User: The target is a ribosomal subunit interface protein from Bacteroidota.

Target sequence: MKLQVQTVHFDADSKLLDFVQAKFNKLDQFYDRITSADVYLMLDKGESSKVQNKIVEIKVYVPGDSIFVRETGTTFEEATDRVLDIAKTQVKKYKEKVKAKNAPKAAELITEEEDSDIL

Starting nanobody, numbered sequentially along the chain: QVQLQESGGGLVQAGGSLRVSCAASGRPISDYIVAWFRQAPGKEREFLAAMLLSGLTDYGDSVRGRFTISRDYAKNSVDLQLDGLRPEDTAVYYCAATDRRAVTGSSDDWDYWGQGTQVTVSS

Here is the predicted structure of the unmutated complex.
Amino acid sequence: MKLQVQTVHFDADSKLLDFVQAKFNKLDQFYDRITSADVYLMLDKGESSKVQNKIVEIKVYVPGDSIFVRETGTTFEEATDRVLDIAKTQVKKYKEKVKAKNAPKAAELITEEEDSDIL
Amino acid sequence: QVQLQESGGGLVQAGGSLRVSCAASGRPISDYIVAWFRQAPGKEREFLAAMLLSGLTDYGDSVRGRFTISRDYAKNSVDLQLDGLRPEDTAVYYCAATDRRAVTGSSDDWDYWGQGTQVTVSS
Repeated sequence: MKLQVQTVHFDADSKLLDFVQAKFNKLDQFYDRITSADVYLMLDKGESSKVQNKIVEIKVYVPGDSIFVRETGTTFEEATDRVLDIAKTQVKKYKEKVKAKNAPKAAELITEEEDSDIL
Repeated sequence: QVQLQESGGGLVQAGGSLRVSCAASGRPISDYIVAWFRQAPGKEREFLAAMLLSGLTDYGDSVRGRFTISRDYAKNSVDLQLDGLRPEDTAVYYCAATDRRAVTGSSDDWDYWGQGTQVTVSS
């Protein structure tokens, strides 16, 4: 997949960018139909050295949809790992959704059991 | 909790342009991922564009290259510039927001919605 990593309003060293790139390149292991991903690293506009003020956002392009994930951390490396864990879960859910959509006879049986009550 | 209000809809000739605005109150718009959707009569709600906290944007395939999402911190708003409008762009345009950690282009993922603004494109 094509992966771009950018920073917002700060300069990241090459070790951080290499870490982020290596981590998110692993997403291909969970769904081989990912076309591209865009990653932004951002400091919270509040006090930069406090609490969980490192923000990582990713947009993952899959056929027919986009998956947006964001998290924070005390370091960008921590935030990156948190985003990767969530993105893996979301990519797997999308993969399962696509499989169910491509099973037309089984999907019709499941649809007939759909609850029409509004809670 | 954030409240959203759309404005800027109206009637426009085909090929024309229109700018719709999503003003937030109660919370800063910068705390949320914000998206625009639209819904034509008898159709499902369609994802148009999203603005993430970092400034990352995404566009639905039907509007990519014609629509532009932007954020105005002074007005606490997220706007959608609609260029090259066609009659099939006629719909109610909705602003949506969430502070969830993960969302998709599915309208079910979004927590806060505006009331919508009508855009009508005549041929």

Reply: All structures and outcomes here are computed rather than measured, with each effect judged by how a structure predictor scores the interface.

User: What does R101Y do in the binder's CDR3?

Reply: It is predicted to impair binding severely. R101 pairs its backbone with target R70, forms a salt bridge with target E71 and lies against target I86. The tyrosine candidate cannot be placed reliably, so the cause is unclear.

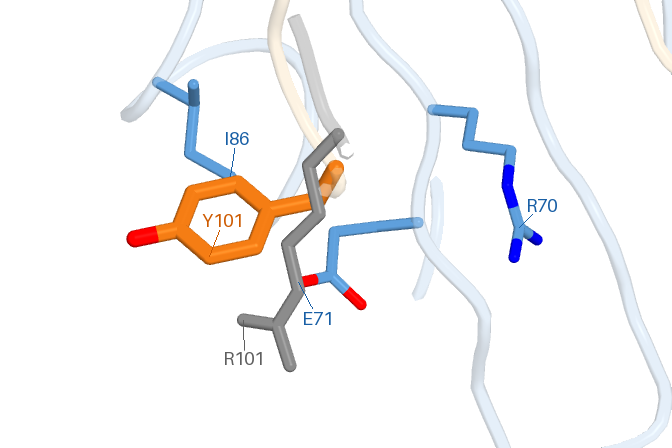
R101Y near target R70, E71 and I86, with the old side chain gray, the new one orange and target residues blue. These views use one predicted model apiece and draw its polar contacts as dashes; the text counts only contacts that most of the models share.

User: What about L53I with D58E, in CDR2?

Reply: Predicted affinity falls. I53 keeps leucine's contacts with target E57 and R70, and E58 keeps the salt bridge to target K59 and hydrogen bonds to target Y61 and S66. The contacts don't explain the drop, and this candidate isolates neither mutation.

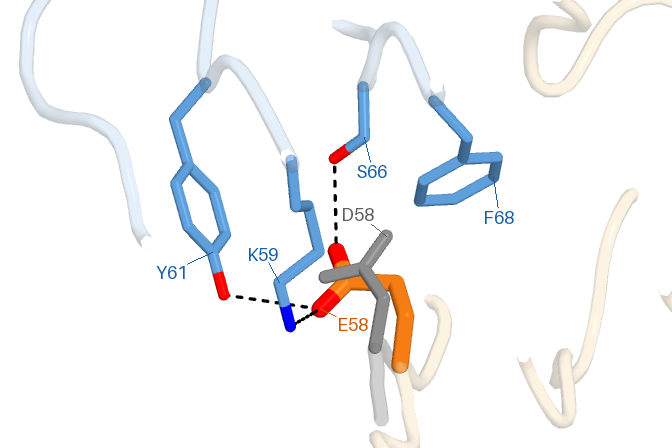
D58E beside target K59, Y61, S66 and F68.

User: And V103I in CDR3?

Reply: It is far inferior by the score. V103 rests on target F68 and pairs with its backbone, whereas the candidate has no dependable placement. The extra methyl group may not fit so near the strand.

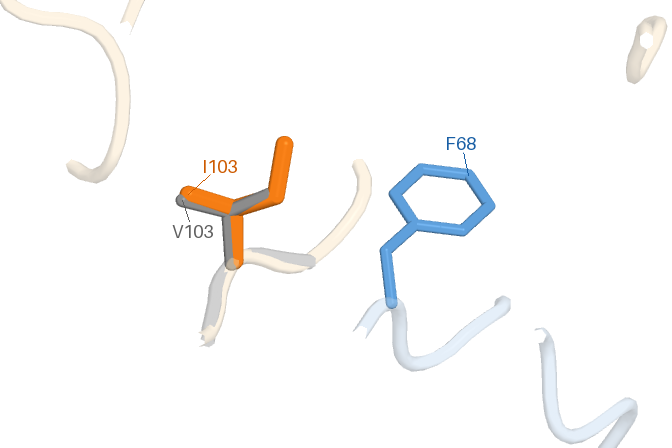
V103I beside target F68.

User: How does R101S fare?

Reply: Predicted affinity is about level, so the parent stays. Serine keeps the backbone bond to target R70, trades the salt bridge with target E71 for a hydrogen bond and loses target I86. Binder D31 gains a backbone bond to target R70. A positive charge at 101 seems dispensable.

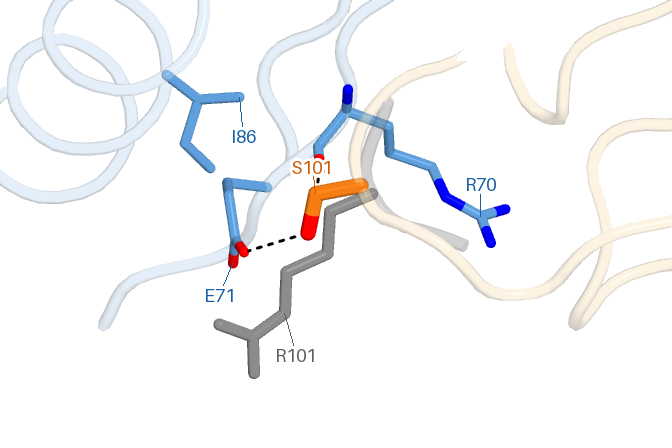
R101S with target R70, E71 and I86.

User: What happens with S54N in CDR2?

Reply: It is predicted to weaken binding greatly. S54 sits against target Y40 and hydrogen-bonds to target E57 through both backbone and side chain. No trustworthy complex emerges with asparagine, perhaps because its amide is too large for the hydroxyl's niche.

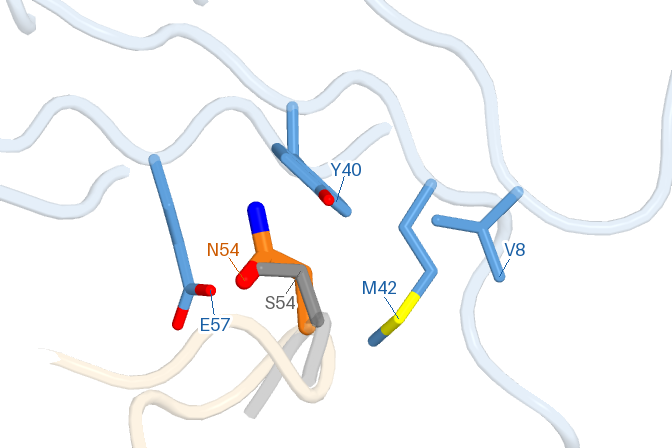
S54N laid onto the parent's pose, with target V8, Y40, M42 and E57.

User: And R101K?

Reply: This candidate is superior by the score and becomes the parent. Lysine, also long and positive, preserves the backbone bond to target R70, the salt bridge to target E71 and the contact with target I86. These unchanged contacts leave the gain unexplained.

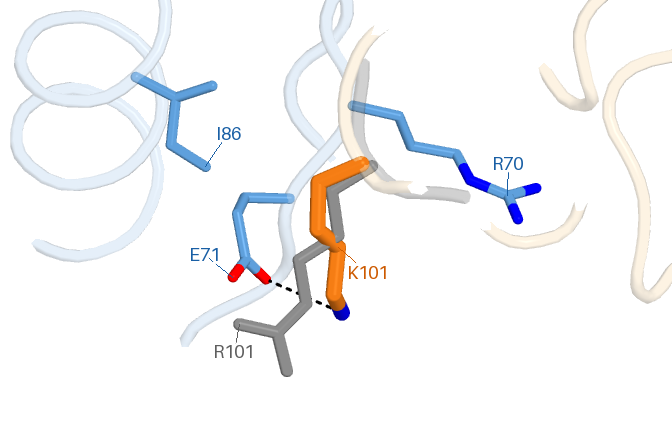
R101K with target R70, E71 and I86.

User: What does G105R do in CDR3?

Reply: Predicted affinity rises, and the mutation joins R101K in the parent. Glycine offers only a backbone bond to target D65. Arginine keeps it, lies along target D65 and S66 and hydrogen-bonds to the latter. Its reach and positive charge plausibly suit this acidic spot.

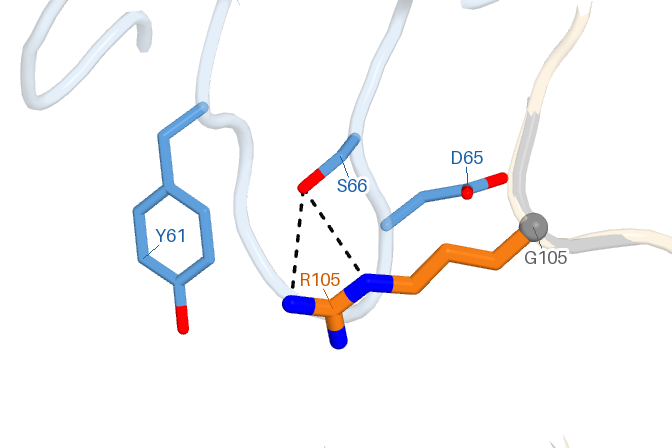
G105R near target Y61, D65 and S66.

User: What about D58E alone?

Reply: It is predicted to impair binding. The salt bridge to target K59 survives and a hydrogen bond to target Y61 appears, but binder R105 loses its bond to target S66, and binder L56 leaves target E57. The longer acid may unsettle its neighbours.

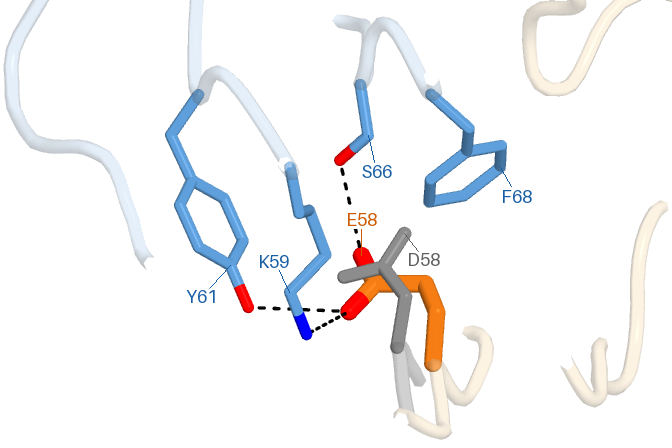
D58E among target K59, Y61, S66 and F68.

User: How does L56F in CDR2 compare?

Reply: It roughly ties by the score and is not kept. Leucine touches target Y40, E57, I58 and K59. Phenylalanine retains only Y40 of these but reaches target Q6, while binder L52 picks up target K59. The exchanges may cancel out.

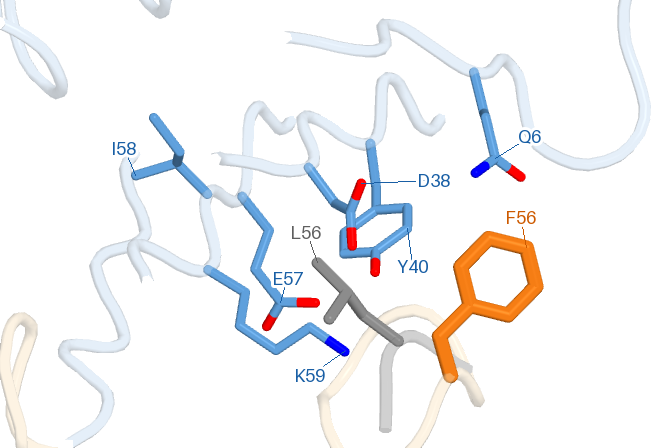
L56F with target Q6, D38, Y40, E57, I58 and K59.

User: And I33S in CDR1?

Reply: Predicted affinity falls sharply. Isoleucine leans on target R70, while serine makes no lasting contact with the target. The position probably needs nonpolar bulk to reach the arginine.

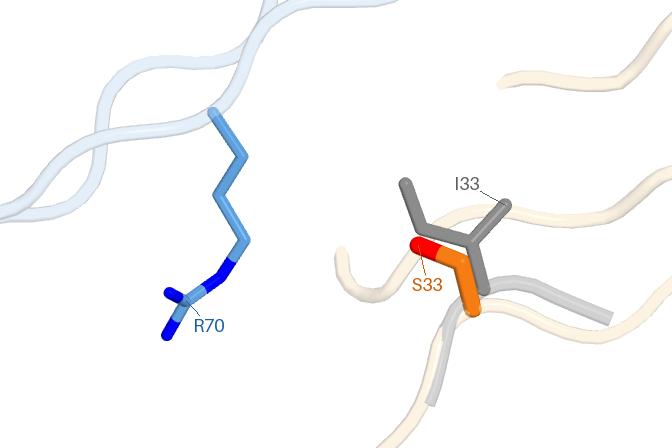
I33S beside target R70.

User: What does L52I do in CDR2?

Reply: It is inferior by the score. Leucine spans target E57 and F68, but isoleucine reaches only F68. Although binder I33 gains target F68, binder L56 loses target E57 and binder R105 loses target S66. Branching nearer the backbone may shift the fit.

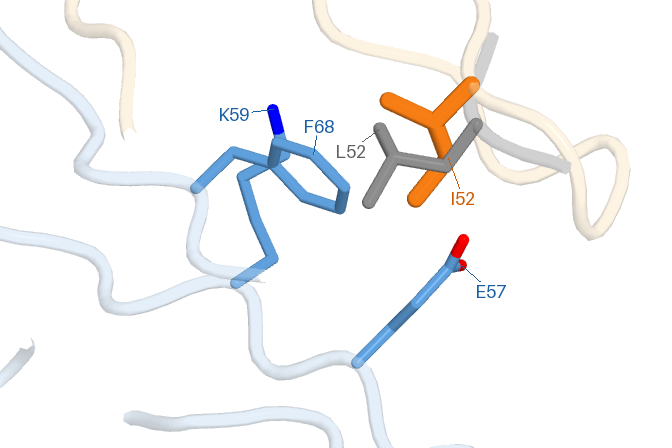
L52I near target E57, K59 and F68.

User: What about A50T in CDR2 together with R105P?

Reply: The pair is predicted to weaken binding substantially. T50 touches target F68 as alanine does. P105 also meets F68 but gives up arginine's bonds to target D65 and S66, while binder S106 gains a bond to D65. Proline's lack of a backbone NH could matter, though neither mutation is isolated.

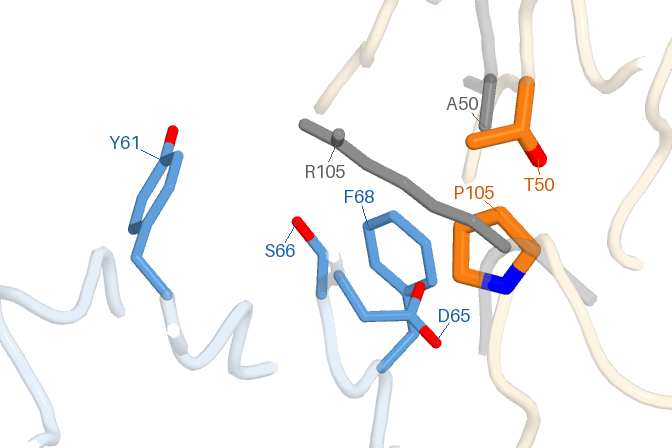
R105P and A50T with target Y61, D65, S66 and F68.

User: How does D58Y fare?

Reply: Predicted affinity falls steeply. Aspartate forms a salt bridge with target K59, hydrogen-bonds to target S66 and touches target F68. With tyrosine, the binder's position is uncertain. Taken with D58E, this suggests a preference for a short acid.

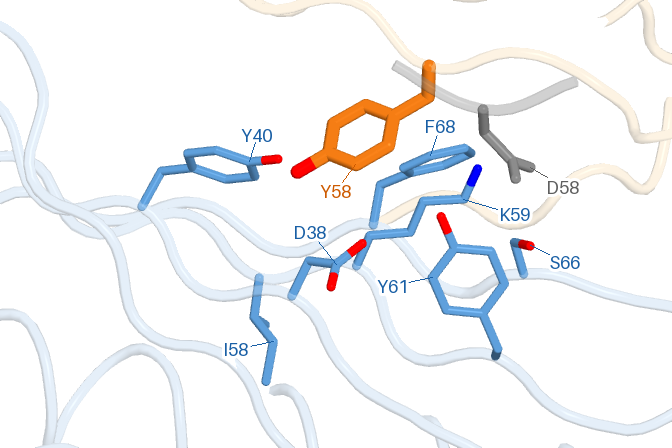
D58Y amid target D38, Y40, K59, Y61, S66 and F68.

User: And K101Y with T104V, both in CDR3?

Reply: Together they are predicted to improve binding, and both enter the parent. Y101 leaves target R70 and E71 to settle against target V69, I86 and Q90, while binder R100 takes over the backbone pairing with R70. Where T104 only grazes the target, V104 makes backbone bonds to target D65 and S66 and rests on target F68. Binder V103 loses its backbone bond to F68, and binder D58 approaches the like-charged target D65.

CDR3 appears to slide by one residue along the target strand. Since R101Y fares badly in the starting design, tyrosine's value probably depends on its surroundings, and neither mutation earns the credit alone.

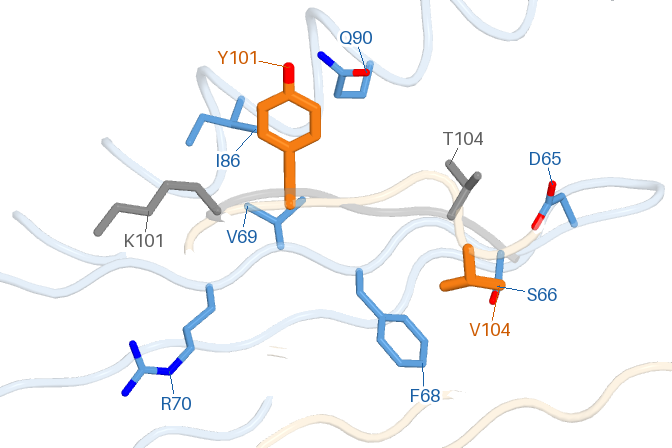
K101Y and T104V with target D65, S66, F68, V69, R70, I86 and Q90.

User: What about D31W in CDR1 with V104T?

Reply: By the score, this candidate is far inferior. W31 merely brushes target R70, losing aspartate's backbone bond. T104 touches target I67 in place of valine's contacts with target D65, S66 and F68. Binder Y101 now pairs with the backbone of target R70, suggesting that the loop slips back, but either mutation could be responsible.

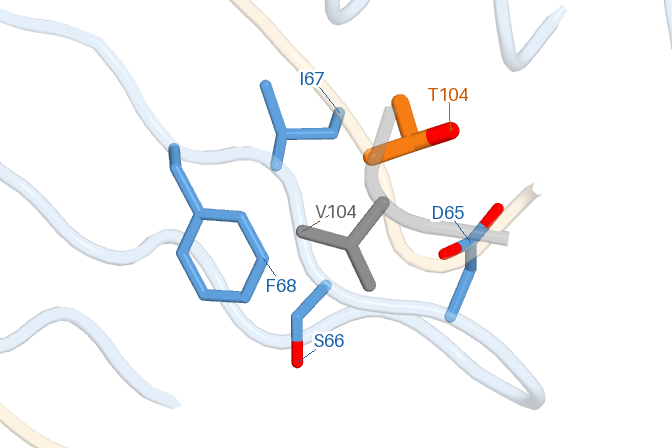
V104T near target D65, S66, I67 and F68.

User: Which design is best overall?

Reply: The one carrying R101Y, T104V and G105R. It is far superior to the start by the score, and its interface is predicted with confidence.

Final sequence: QVQLQESGGGLVQAGGSLRVSCAASGRPISDYIVAWFRQAPGKEREFLAAMLLSGLTDYGDSVRGRFTISRDYAKNSVDLQLDGLRPEDTAVYYCAATDRYAVVRSSDDWDYWGQGTQVTVSS

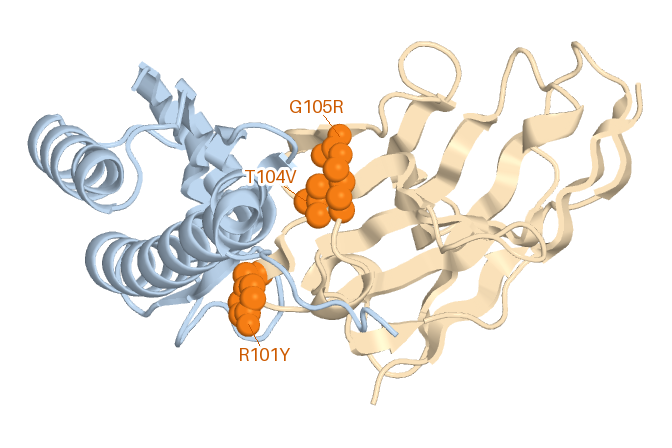
The final complex, with the target pale blue, the binder pale orange and side chains that differ from the start as orange spheres.

User: What does this target want from a binder?

Reply: The predictions favor a CDR3 whose backbone pairs with the target strand, here through binder R100, A102 and V104 opposite target R70, F68 and S66. Positive side chains flank this stretch, with binder R100 and R105 forming salt bridges to target E71 and D65. Aromatic Y101, accompanied by nonpolar V104, reaches the target helix at I86 and Q90.

Elsewhere on the binder, they favor nonpolar I33 and L52 around target F68, small polar S54 at target E57, and short acidic D58 near target K59 and S66. Position 56 accepts leucine or phenylalanine.

They disfavor larger side chains at 54 and 58, serine at 33, isoleucine at 52, and the pairs A50T with R105P and D31W with V104T. In the starting loop, they also disfavor V103I and R101Y on its own.